The target is an SGNH/GDSL hydrolase family protein from Pedobacter.

Target sequence: MKVLLSVVLFSFLTSACSKQPNMSEIDQPNPRTIPTSGQSRTYLALGDSYTIGESVKQSESFPFQLQSLLKNNGINVATPKIIATTGWTTSDLQSAIVQAKLTQKFDFVTLLIGVNNQYRGNSIETYKKEFAELLQTAVLFANGDKTKVFVVSIPDWGVTPFGKNAGKSPQVIASEIDSFNAVNEQITISAGISYTNITPASRKASSDLSLVANDGLHPSAKMYSEWADALSPKVSAVLK

Starting minibinder sequence: RDRDRERDRRELRSFFRRNPRAHRELQEFIERHKDRRDPEAEARVVAALVKSPRLRRVLLEEFREGDYEEIFRKFLSI

All structures and outcomes here are computed predictions, and none has been tested by experiment.

## Variant 1: R73K

Does the binder mutation R73K leave predicted binding unchanged? No, it goes up. In helix 5 of the binder, R73 only grazes the target's T86, whereas K73 forms a salt bridge with the target's D92. Both side chains are positive, so the shorter lysine probably places its charge more favorably. This variant replaces the starting design as the incumbent, the best design so far and the base for the next mutation.

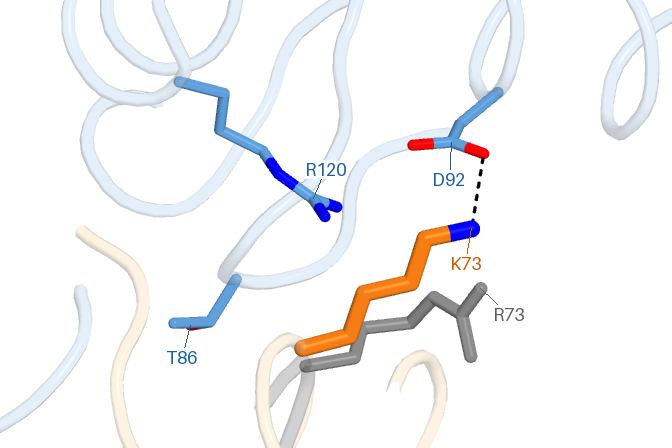
R73K, with the old side chain in gray, the new one in orange, and target residues T86, D92 and R120 in blue. Here and below, any dashes link polar atoms that lie close in one sampled model; a bond that most other predictions lack is treated as absent in the text.

## Variant 2: I78T

Does I78T weaken or strengthen predicted binding? It weakens it sharply. I78, in the loop that ends the binder, nestles against target residues Y50, V115, Y119, W157 and L217, while its backbone hydrogen-bonds to the target's G87 and N116. With threonine, the binder cannot be placed reliably. A smaller, polar side chain probably suits this largely hydrophobic pocket poorly.

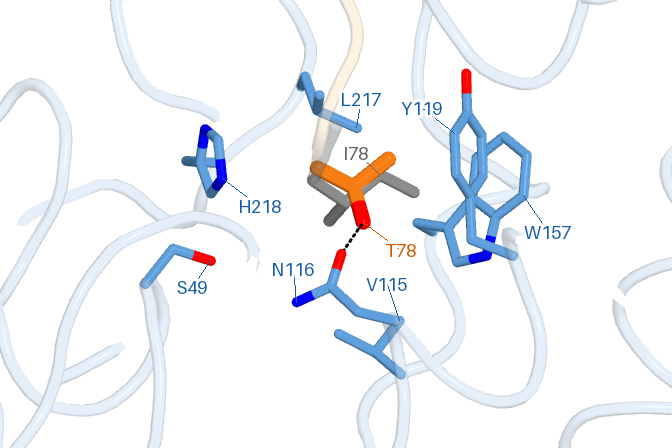
I78T among target residues including V115, Y119, W157 and L217.

## Variant 3: R18D/I78V

Is modelled binding up, down or flat after R18D/I78V? Down. In binder helix 1, R18 hydrogen-bonds to the backbone of the target's N214, but D18 finds no lasting partner. V78 stays in the pocket, losing the target's L217 and adding a backbone hydrogen bond to its S49. The binder's E69 also ends up near the target's D92, bringing two negative charges together. This variant alone cannot separate the effects of the two mutations.

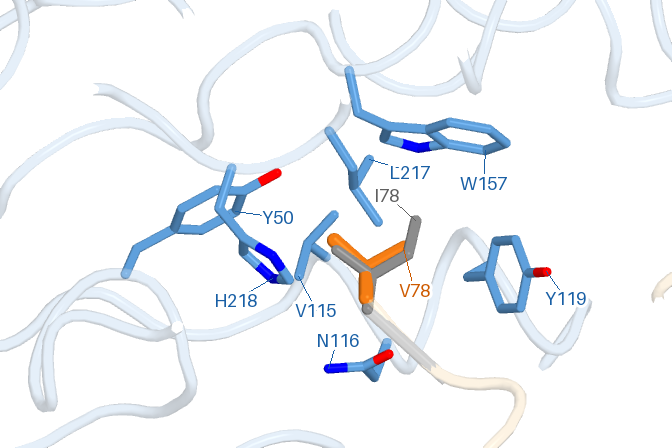
I78V with target residues including Y50, V115, W157 and L217.

## Variant 4: R13N

Relative to the incumbent, is R13N expected to be a tighter or a looser binder? Looser. R13, in binder helix 1, forms a salt bridge with the target's E54, while the shorter, neutral asparagine makes no stable contact. Elsewhere, the binder's I78 trades the target's Y50 for its F162. The lost charge pair is the likeliest cause, and R13 stays.

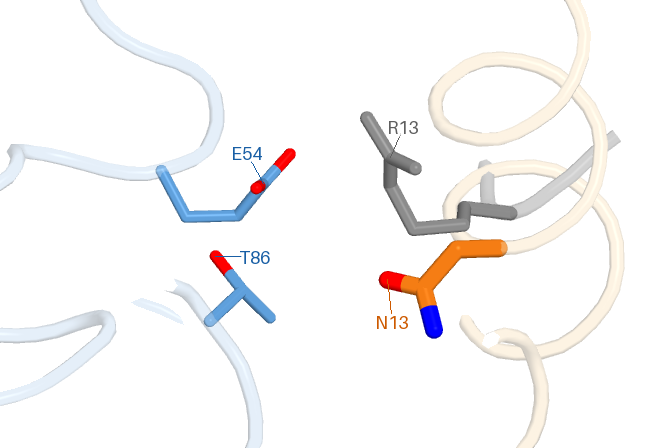
R13N beside target residues E54 and T86.

## Variant 5: R13V/I78A

How would you describe the impact of R13V/I78A on binding? Strongly negative, according to the prediction. No dependable bound arrangement emerges, so the new contacts are unknown. Valine cannot replace R13's salt bridge to the target's E54, and alanine offers the pocket much less surface than isoleucine. Either loss could contribute.

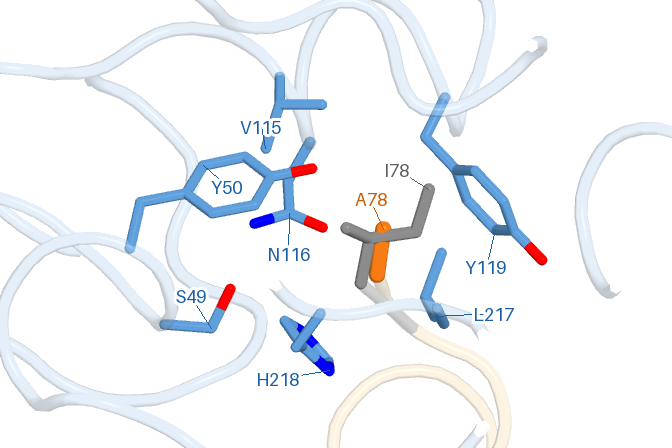
I78A with target residues including S49, Y50, V115 and Y119.

## Variant 6: I78A

Does I78A on its own leave computed binding unchanged? No, it falls steeply. Even with R13 in place, the binder's position on the target is uncertain. Trimming this one side chain to a methyl group is enough, presumably because most of isoleucine's packing in the pocket disappears.

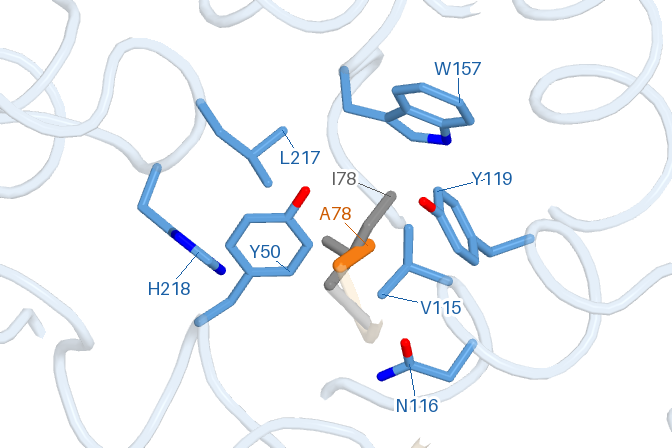
I78A among target residues including Y50, Y119, W157 and L217.

## Variant 7: I78G

Is I78G predicted to weaken or strengthen binding? To weaken it greatly. Once more there is no trustworthy placement to inspect. Glycine has the backbone groups that I78 uses to bond with the target's G87 and N116, but nothing to fill the pocket. Those hydrogen bonds seem unable to anchor the binder's end without help from a side chain.

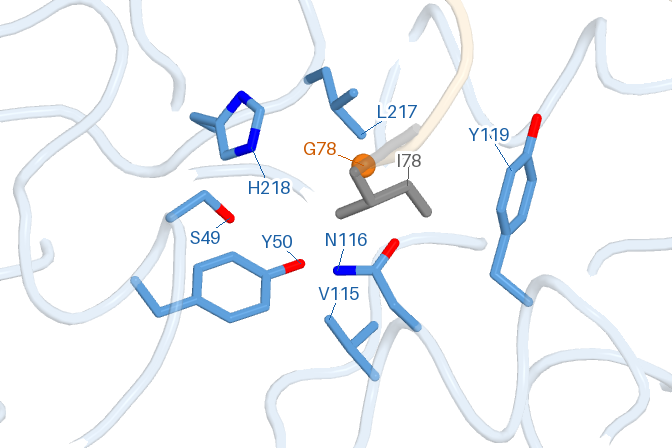
I78G, laid onto the earlier design's pose, with target residues including Y50, V115, N116 and Y119.

## Variant 8: I78V

Up, down or flat: where does predicted binding go after I78V alone? It is about flat. V78 loses the target's L217 but still rests against Y50, V115, Y119 and W157, keeps the backbone bonds and adds one to the target's S49. Valine resembles threonine in shape, so their different outcomes suggest that the pocket needs nonpolar character as well as bulk.

This result also points to R18D as the liability in variant 3, whether alone or in combination. The incumbent keeps I78.

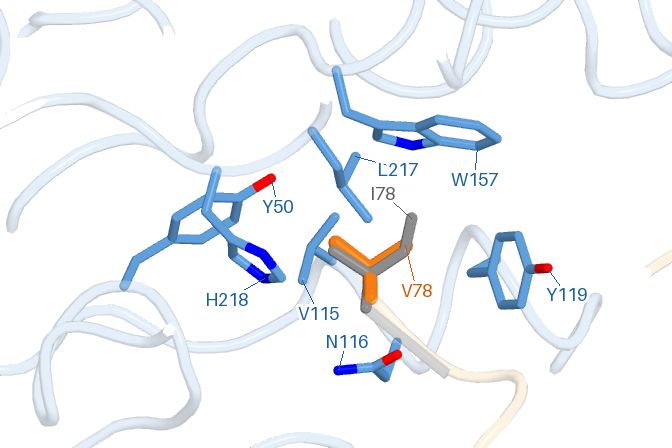
I78V surrounded by target residues including Y50, V115, Y119 and W157.

## Variant 9: F16M/F72D

Compared with the incumbent, is F16M/F72D modelled as a tighter or a looser binder? Tighter. In binder helix 5, F72 lies against the target's Y119 and R120, whereas D72 engages R120 through a salt bridge and a backbone hydrogen bond. In helix 1, F16 has no consistent contact, and M16 just brushes the target's F162.

Nearby, the binder's P20 gains contact with F162, its L76 shifts a backbone hydrogen bond from Y119 to R120, and its E69 loses a salt bridge to R120. The new charge pair is a plausible contributor, but neither mutation is tested alone. Both carry forward in the new incumbent.

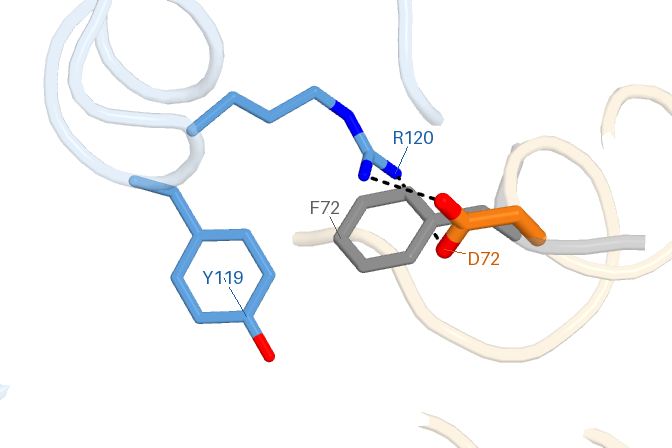
F72D next to target residues Y119 and R120.

## Variant 10: P20L/L76Y

What impact is P20L/L76Y expected to have on binding? A large negative one. In binder helix 2, P20 touches the target's F162 and N165, while L20 keeps only N165. In helix 5, Y76 makes the same backbone bond to the target's R120 as L76, with no added contact for its ring.

The binder's R17 also loses packing against the target's E54 and H218, and its H23 loses a hydrogen bond to the target's Y119. These scattered losses suggest that one or both larger side chains disturb how the binder sits.

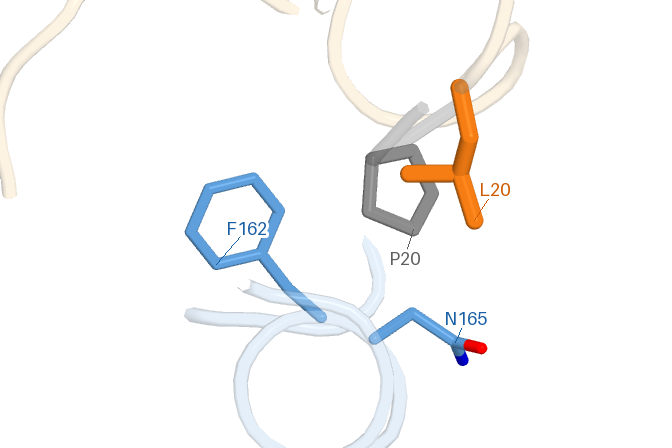
P20L beside target residues F162 and N165.

## Variant 11: M16Y/H23I

Does M16Y/H23I leave modelled binding unchanged? No, it drops a long way. Y16, like M16, only skims the target's F162. In binder helix 2, I23 still meets F162 but cannot make histidine's hydrogen bond to the target's Y119. The binder also loses R18's packing against target D215 and L76's backbone bond to target R120. The drop cannot be assigned to either mutation, and neither is kept.

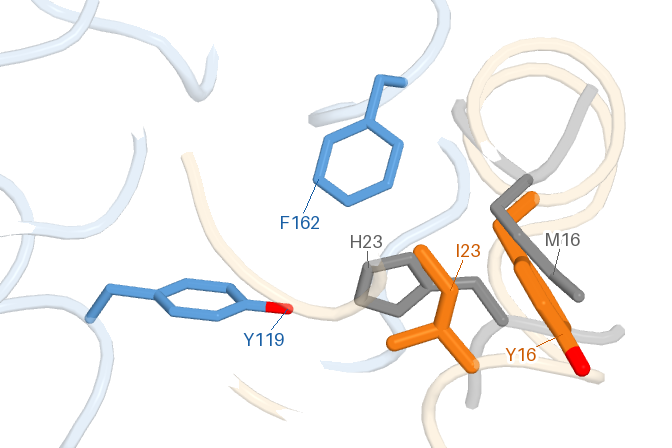
M16Y/H23I with target residues Y119 and F162.

## Variant 12: R17Y/P20E

Does R17Y/P20E weaken or strengthen predicted binding? Neither; it holds roughly steady. In binder helix 1, R17 forms salt bridges with the target's E54 and D215. Y17 gives up both bridges, but keeps packing against target D215, L217 and H218 and adds F162. E20 retains proline's contacts and also reaches the target's A166. Extra packing may offset the lost charge pairs, and the incumbent stands.

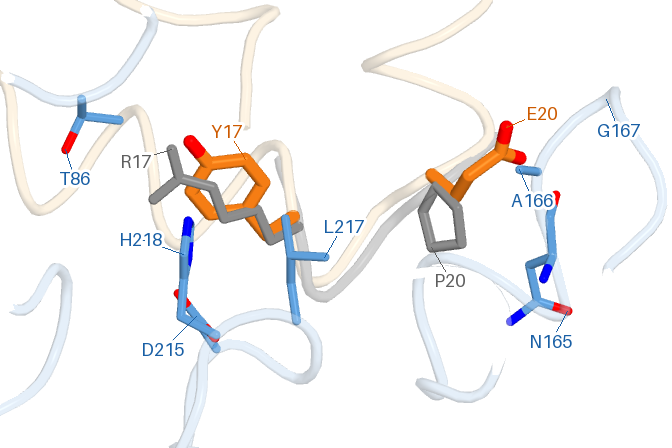
R17Y/P20E with target residues including N165, A166, D215, L217 and H218.

## Variant 13: R17Y/H23L

Is computed binding up, down or flat after R17Y/H23L? Up, by a wide margin. Y17 again exchanges the salt bridges for a seat against the target's F162, D215, L217 and H218. L23 keeps contact with F162 and gives up the hydrogen bond to the target's Y119.

The binder's L76 moves its backbone bond from target R120 back to Y119, and its S77 gains a hydrogen bond to R120. Meanwhile, its D72 loses a backbone bond to R120, and its I78 loses the target's Y50.

Y17 makes the same contacts in variant 12, so H23L may supply the gain, or P20E may mask a benefit of tyrosine. Hydrophobicity at position 23 is no guarantee, given variant 11, and the contacts do not fully explain the difference. Both mutations join the incumbent.

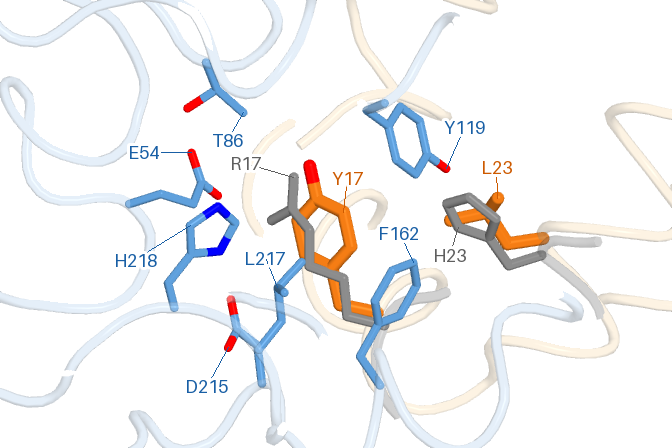
R17Y/H23L with target residues including E54, Y119, F162, D215 and L217.

## Variant 14: D72Q

Against the incumbent, is D72Q a tighter or a looser binder? Neither; predicted affinity is about the same. Q72 loses the salt bridge to the target's R120 and finds no regular partner, and the binder's S77 loses its bond to R120 too. The binder's K73 gains packing against the target's D92, which may compensate. The bridge from position 72 thus looks dispensable here, a reason for caution in crediting it for variant 9. The incumbent retains D72.

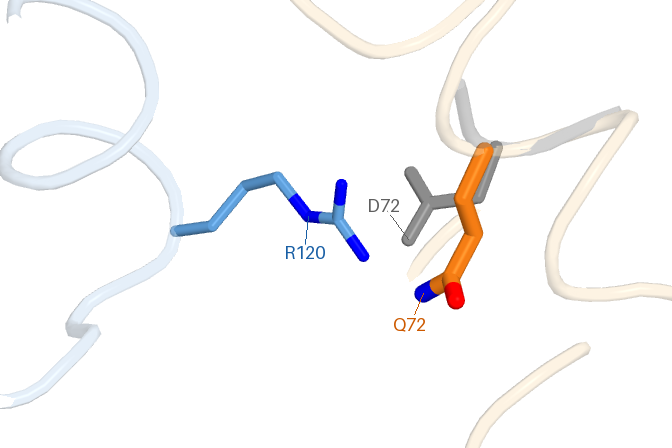
D72Q beside target residue R120.

## Variant 15: R18E/I78V

How would you describe the effect of R18E/I78V on predicted binding? Negative. In the incumbent, R18 lies against the target's D215 and shares a backbone hydrogen bond with it; E18 keeps only the packing. V78 holds its backbone bonds and gains the target's Y50, but loses W157 and F162. The binder's K73 adds packing against target D92.

Since valine alone is tolerated in variant 8, an acidic side chain beside the acidic D215 is the likelier problem. That fits variant 3, though I78V is not tested alone on this incumbent.

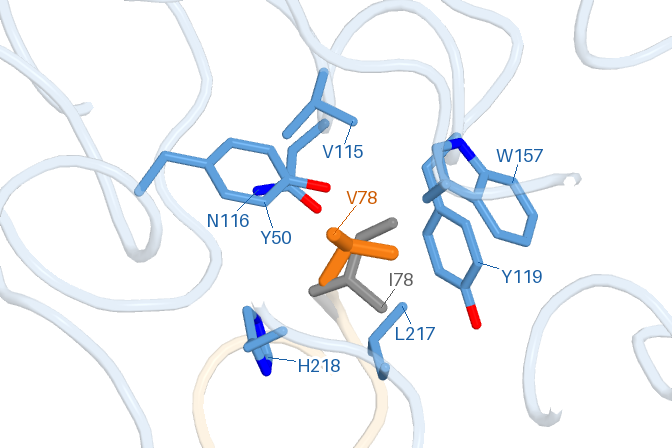
I78V with target residues including Y50, Y119, W157 and L217.

## The final design

The best design overall is variant 13, which carries F16M/R17Y/H23L/F72D/R73K. It is predicted to bind far better than the starting design, and its interface is modelled with confidence.

Final sequence: RDRDRERDRRELRSFMYRNPRALRELQEFIERHKDRRDPEAEARVVAALVKSPRLRRVLLEEFREGDYEEIDKKFLSI

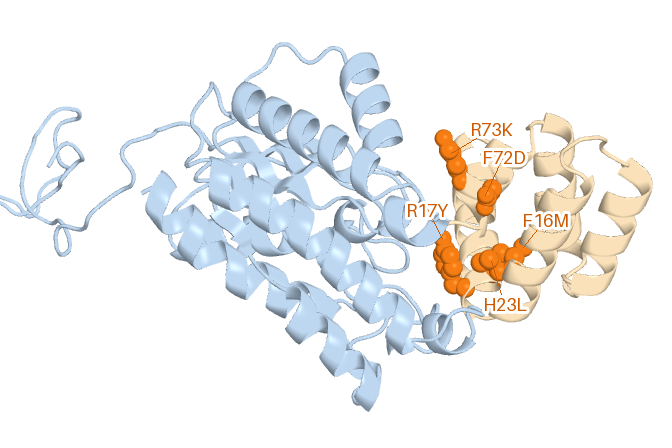
The whole final complex, with the target in pale blue, the binder in pale orange and the side chains that differ from the start as orange spheres.

## What this target wants from a binder

Above all, the predictions favor a branched, nonpolar side chain at binder position 78, in the pocket lined by the target's V115, Y119 and W157. Isoleucine and valine both serve, with the backbone bonded to the target's S49, G87 and N116.

Around that anchor, they favor arginine at binder position 13 facing target E54, and lysine at 73 facing target D92. Binder Y17 and L23 are favored as a pair, joining P20 around the target's F162, and arginine is preferred at binder position 18, by target N214 and D215. Binder M16 and D72 help together, although glutamine does about as well at 72.

The predictions argue against threonine, alanine or glycine at 78, against losing the positive charge at 13, and probably against acidic residues at 18. They also disfavor P20L/L76Y and M16Y/H23I, each judged only as a pair.